# Reshaping a nanobody against PurS

The target was PurS, a subunit of phosphoribosylformylglycinamidine synthase from a Thermoplasmata archaeon.

Target sequence: MDPTQRTVRIEVRVSLKPGVMDAEAESVEKALGLLAISPTPVVQTARIYDLEFSGVTVEEARRLAQEAVDRLLANPVVHRVSVRADPG

Starting nanobody, numbered sequentially rather than by an antibody scheme: QVQLVESGGGSVQAGGSLRLSCAASGYTFDVNAFGWFRQAPGKEREGVAALRRFIGKTYYADSVKGRFTVSLDNAKNTVYLQMNSLKPEDTALYYCAASEWLGNNLLEPDEYEYWGQGTQVTVSA

Predicted complex (target, then binder):
Amino acid sequence: MDPTQRTVRIEVRVSLKPGVMDAEAESVEKALGLLAISPTPVVQTARIYDLEFSGVTVEEARRLAQEAVDRLLANPVVHRVSVRADPG
Amino acid sequence: QVQLVESGGGSVQAGGSLRLSCAASGYTFDVNAFGWFRQAPGKEREGVAALRRFIGKTYYADSVKGRFTVSLDNAKNTVYLQMNSLKPEDTALYYCAASEWLGNNLLEPDEYEYWGQGTQVTVSA
């Protein structure tokens, strides 16, 4: 059994739901406009958690990552979340 | 791109049962949720049942709790809706939906990016 083949990386991206104000993003848009970055982009922010699991399958890692989202990493009232595996 | 194809619809008398299937194909690797929705003529599409993939949590509209069961066969990329004790008010076009996103209300259509074409369920009195 090869321990290195049991390392699984999961990306958890936590962003604000559509319609929730992203004040940091709005400040960045304004600043880019003042810097004459044109056309000025629409900005969205997100928090990325890179989770590295050892000794589990990809399916188990995805399940554990979703449990971490539910219990810690996101507030479901204001966040939307994607959970993606690194295919390796 | 995820493609969804529903099947198993048909006509049944009240009290009967049907099992709907939804075959998912394409890039399903990062799909995190599946949902079943229905739309009767002249009404808005409403959530019926949903399942979070991998963690296995399920959600049901109050009107179907105890009668409908959603399940997933990961190996076949197929979602099922077992519908028991059917009533005439269950008559509708039933849609399967899928999402790469997780939100707080998986019975809301806005949570889903991918949709099937629907399968008709008709329940006669």

Every structure and outcome here came from a computer prediction of the interface, and none was measured at the bench.

## The binder's loops along the helix and strand

We began with F29W/L102W. The binder's F29, in CDR1, had rested against the target's R62 and A85, with a hydrogen bond from its backbone to R62. L102, in CDR3, had touched the target's Q66 and paired backbone to backbone with V81.

Computed binding went down sharply, and the starting design remained the parent, the best so far on which to build. The variant could not be placed reliably on the target. The bulky tryptophans may have crowded the interface, but either could have been responsible.

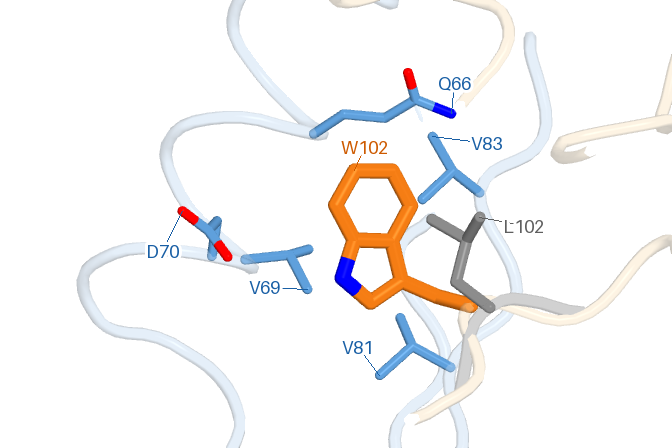
L102W near the target's Q66, V81 and V83, with the old side chain in gray, the new one in orange and target residues in blue. In every panel, a dashed line is a polar contact in that particular model; some don't hold up in repeat predictions, and the text doesn't count them.

Trial 2 combined I55V/L102T. In CDR2, I55 had lain across R63, Q66 and E67 of the target's helix, while L102 had reached both Q66 and the strand residue V81. Again computed binding went far down, with no dependable arrangement of the complex. Both substitutions removed nonpolar surface, which plausibly loosened the fit.

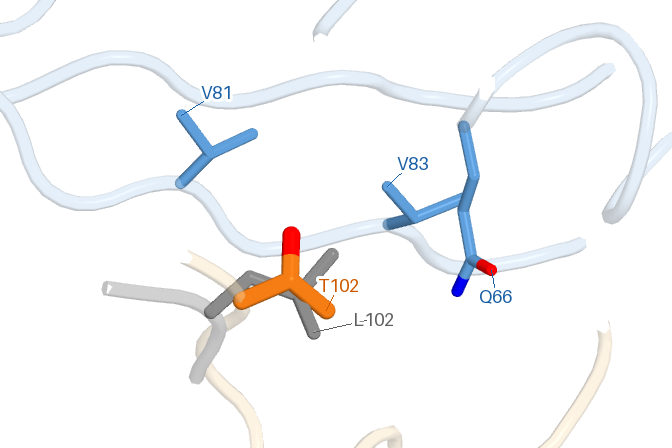
L102T beside the target's Q66, V81 and V83.

Trial 3, F54G/I55V, changed neighbors in CDR2. F54 had covered the target's E59, R62 and R63, next to the stretch of helix under I55. The result was a steep drop in computed binding, and the binder's position became uncertain. Glycine removed the whole ring and probably made the loop more flexible, although valine's share could not be separated.

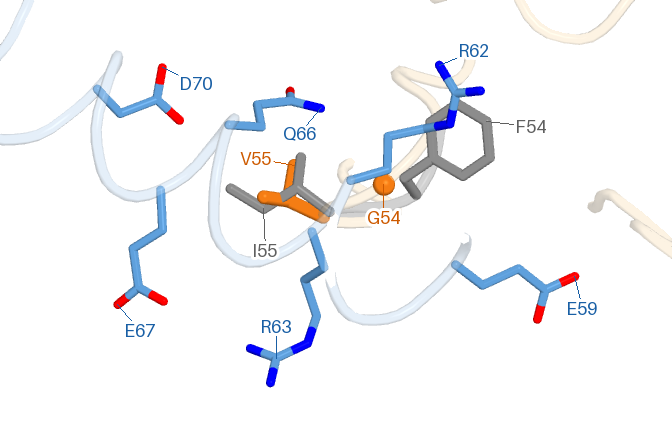
F54G/I55V along the target's E59, R62, R63, Q66 and E67.

In trial 4 came N32I/F54L. The binder's N32, in CDR1, had hydrogen-bonded to the backbone of the target's V83, and F54 had sat on the helix. Computed binding held about level, so the parent stayed.

I32 only grazed the target, while L54 settled against its R62, Q66 and V83. The binder's D30 switched its salt bridge from the target's R62 to R84, and W101 reached the target's R13. Meanwhile the binder's R52 and R53 lost their hydrogen bonds to Q66, and R53 approached the similarly positive R62. Gains and losses apparently balanced.

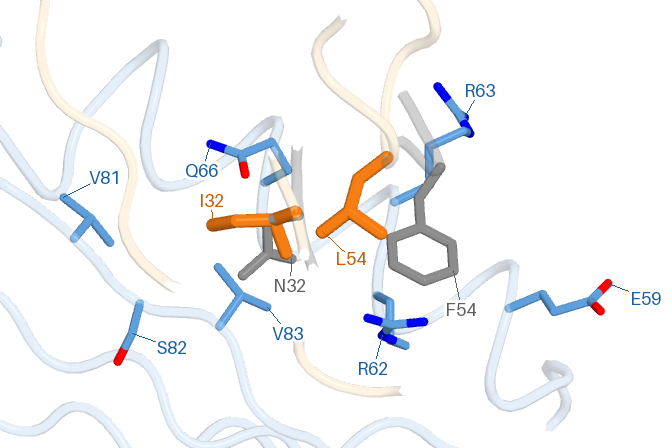
N32I/F54L among the target's R62, Q66, S82 and V83.

Trial 5 tested N32L alone, replacing the amide that had bonded to the target's V83 with a hydrocarbon. There was no real change in computed binding, and the substitution was not kept. L32 lay against the target's S82 and V83, so nonpolar contact may have compensated for the hydrogen bond. On the binder, D30 again traded the target's R62 for R84, W101 gained R13, and I55 lost R63.

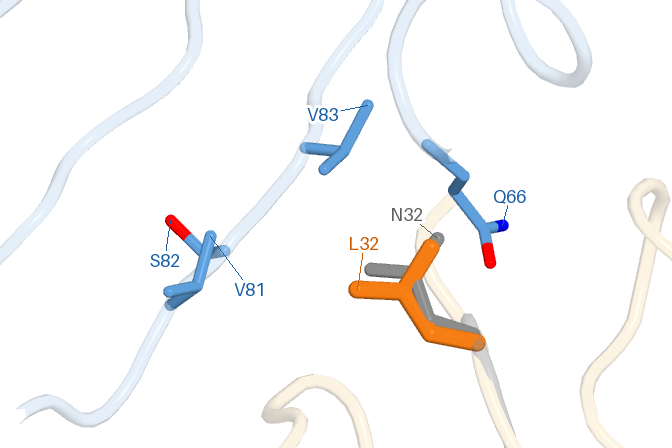
N32L next to the target's Q66, V81, S82 and V83.

Trial 6, F54Y/I55T, put hydroxyl groups on the CDR2 pair that had covered the target's helix from E59 to E67. Down went computed binding, by a wide margin, and no trustworthy complex emerged. Burying hydroxyls without partners is costly, and that may have happened at either position.

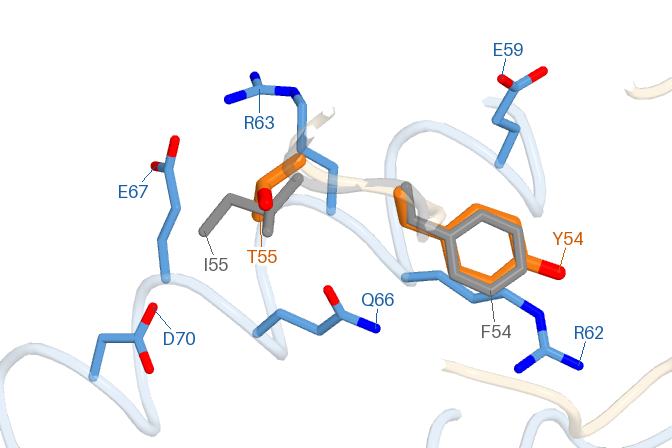
F54Y/I55T facing the target's E59, R62, R63, Q66 and E67.

## Around the target's K17 and R62

Trial 7 was N104D, in CDR3. The binder's N104 had hydrogen-bonded to the target's K17 and leaned on P76. Computed binding went up, and this design became the parent.

D104 kept the proline contact and formed a salt bridge with K17. Aspartate has nearly the shape of asparagine, so the likely benefit was a negative charge beside the lysine with little disturbance to the fit.

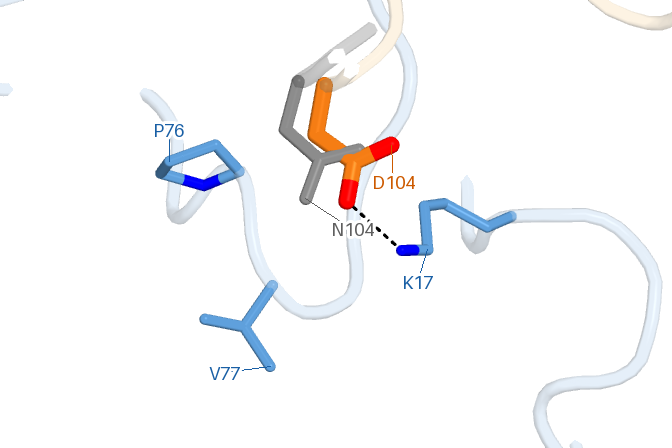
N104D with the target's K17, P76 and V77.

Trial 8 applied F29R/R52I to that parent. There F29 had touched the target's R62, A85 and P87, and R52, in CDR2, had made a hydrogen bond to Q66 and a salt bridge to D70. Computed binding went down heavily, leaving no credible placement to inspect. Isoleucine could not supply those polar bonds, and the binder's R29 might also have repelled the target's R62.

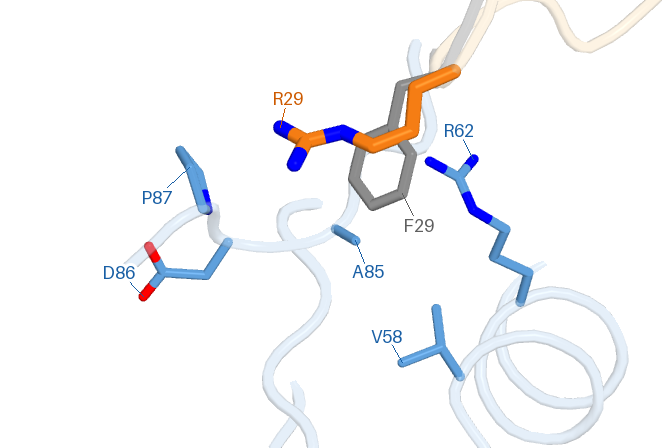
F29R near the target's R62, A85 and P87.

For trial 9 the substitutions were N32H/I55N, at the binder residue bonded to the target's V83 and the one spanning R63, Q66 and E67. This pair sent computed binding far down, and the contacts could not be resolved. Asparagine may have been too polar for the carbon stems of those helix side chains, or histidine may have fitted poorly by the strand.

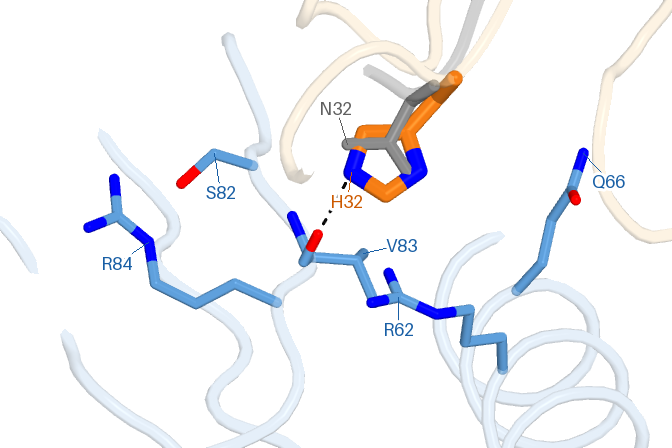
N32H amid the target's R62, Q66, S82, V83 and R84.

Trial 10 brought F29E/E108A. F29 had lain against the target's R62, A85 and P87, whereas E108, in CDR3, had made no lasting contact. Up went computed binding, and both substitutions passed into the parent.

E29 retained the backbone hydrogen bond to R62 but lost the ring's packing, and A108 found no steady partner. The contacts did not explain the gain. A negative charge might have suited the target's nearby arginines, but no new salt bridge appeared, and neither substitution was tested alone.

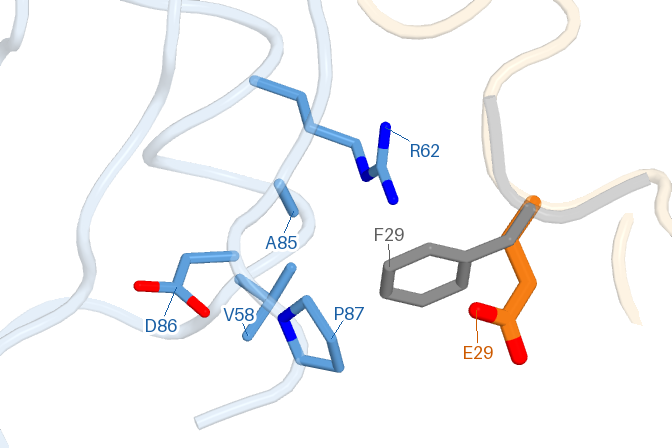
F29E near the target's R62, A85 and P87.

## The target's strand and the margins of the site

Trial 11 paired R52Y/W101V. The binder's R52 had held the target's Q66 and D70, and W101, in CDR3, had spread over R13, S15, R80, V81 and S82. Computed binding went down a long way, and the prediction offered no settled complex. Tyrosine lacked the charge for D70 and valine lacked tryptophan's broad face, so either loss could have mattered.

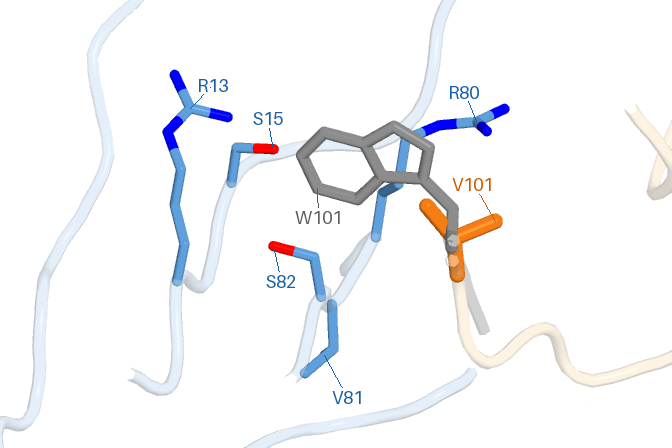
W101V over the target's R13, S15, R80, V81 and S82.

Trial 12 was N32L/L106Y. N32 had still been bonded to the target's V83 backbone, and L106, in CDR3, had had no consistent partner. Computed binding went up, making this the new parent.

L32 again rested on the target's S82 and V83, while Y106 made no steady contact. The binder's D30 gained a salt bridge to the target's R84, giving up its bridge to R62 and a hydrogen bond to the A85 backbone, and W101 lost R13. N32L alone had been neutral in an earlier parent, so the gain might have come from Y106 acting indirectly, from the pair, or from the changed background.

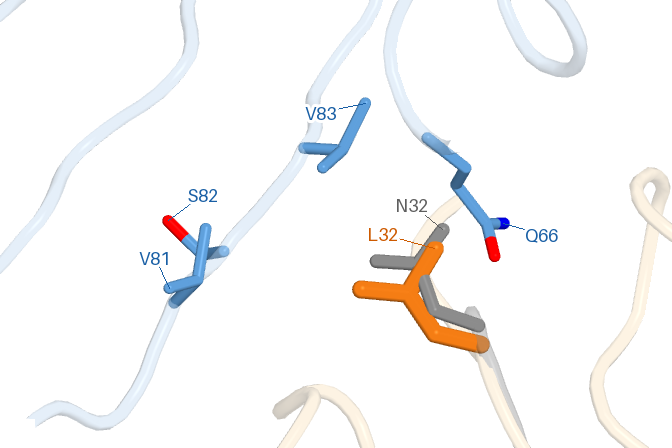
N32L beside the target's Q66, V81, S82 and V83.

Trial 13, T28I, altered a CDR1 residue that had not regularly touched the target. Computed binding stayed about where it was, and so did the parent. I28 found no partner either, which probably explained the indifference.

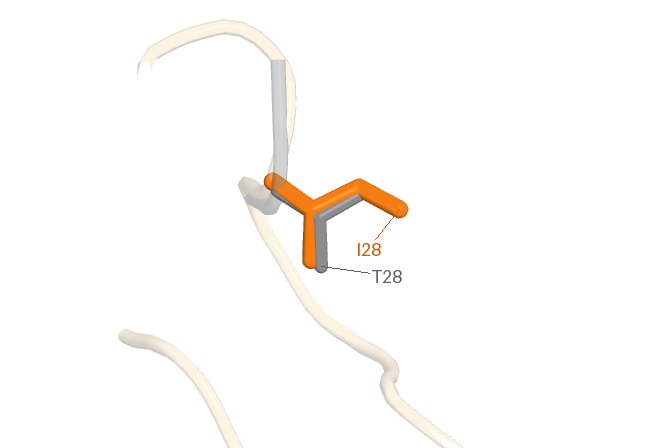
T28I, with no target residue near enough to be drawn.

In trial 14, I55E/D104V, the binder's I55 had been lying on the helix and D104 had been engaging the target's K17 and P76. A large fall in computed binding followed, with no reliable docking. Valine could not keep the salt bridge, and E55 may have been repelled by the target's E67 and D70.

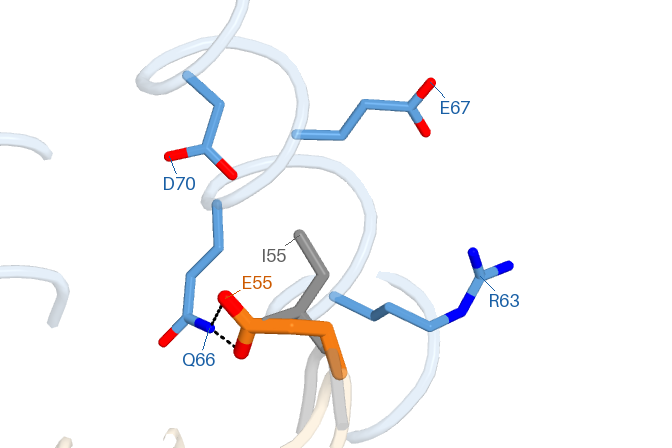
I55E facing the target's R63, Q66, E67 and D70.

Trial 15, G103T, added a side chain in CDR3 where glycine had just brushed the target's P76. Computed binding was essentially unchanged, and the parent was retained. T103 only skimmed the target's K17 and P76, while the binder's I55 lost touch with E67. The added atoms seemed to offer little.

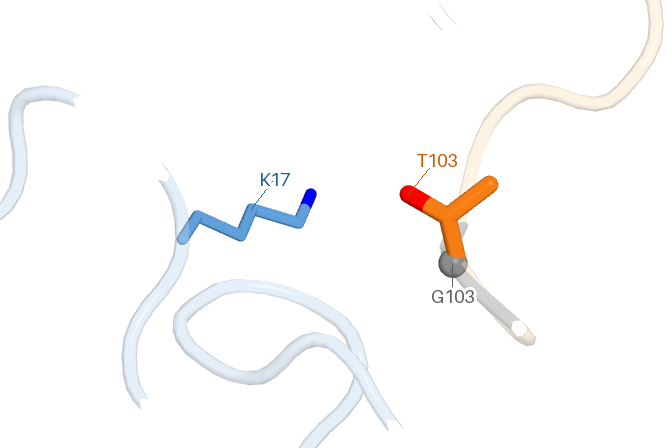
G103T near the target's K17.

Trial 16 joined I55V/W101E. I55 had covered the target's R63, Q66 and E67, and W101 its R80, V81 and S82. Computed binding went down, and the pair was dropped.

V55 no longer reached E67, and E101 lost S82 but kept R80 and V81 and formed a salt bridge with R80. That bridge apparently did not repay the lost packing. The complex remained defined with V55, hinting that its companion substitutions mattered in trials 2 and 3, though the parent differed.

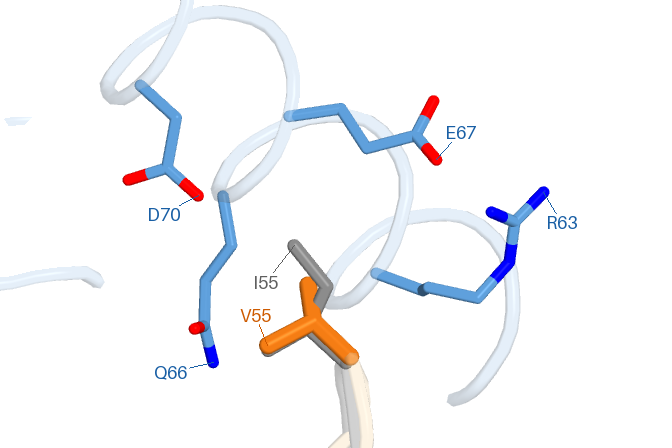
I55V against the target's R63, Q66, E67 and D70.

## The whole interface

The best design was that of trial 12, carrying F29E/N32L/N104D/L106Y/E108A. Its computed binding was far above that of the start, and its interface was predicted with confidence.

Final sequence: QVQLVESGGGSVQAGGSLRLSCAASGYTEDVLAFGWFRQAPGKEREGVAALRRFIGKTYYADSVKGRFTVSLDNAKNTVYLQMNSLKPEDTALYYCAASEWLGDNYLAPDEYEYWGQGTQVTVSA

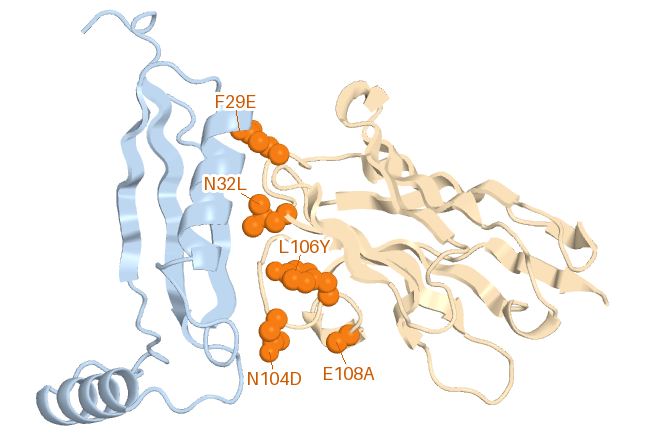
The final complex, with the target in pale blue, the binder in pale orange and side chains that differ from the start as orange spheres.

So what did this target want? Along its helix, the predictions favored nonpolar side chains at binder positions 54 and 55, with the positive R52 and K57 facing the target's D70. Along its strand, they favored the binder's broad W101 and an L102 whose backbone paired with V81, while position 32 accepted leucine. These preferences rested largely on paired substitutions or on contacts alone.

The clearest single lesson was an aspartate at binder position 104, opposite the target's K17. The best design also set the acidic E29 and D30 near the target's R62 and R84. The predictions disfavored combinations that put a polar residue at 55, glycine or tyrosine at 54, or tryptophan or arginine at 29, and those that replaced R52, W101 or L102. Overall, they favored keeping the nonpolar center and matching the charges around it.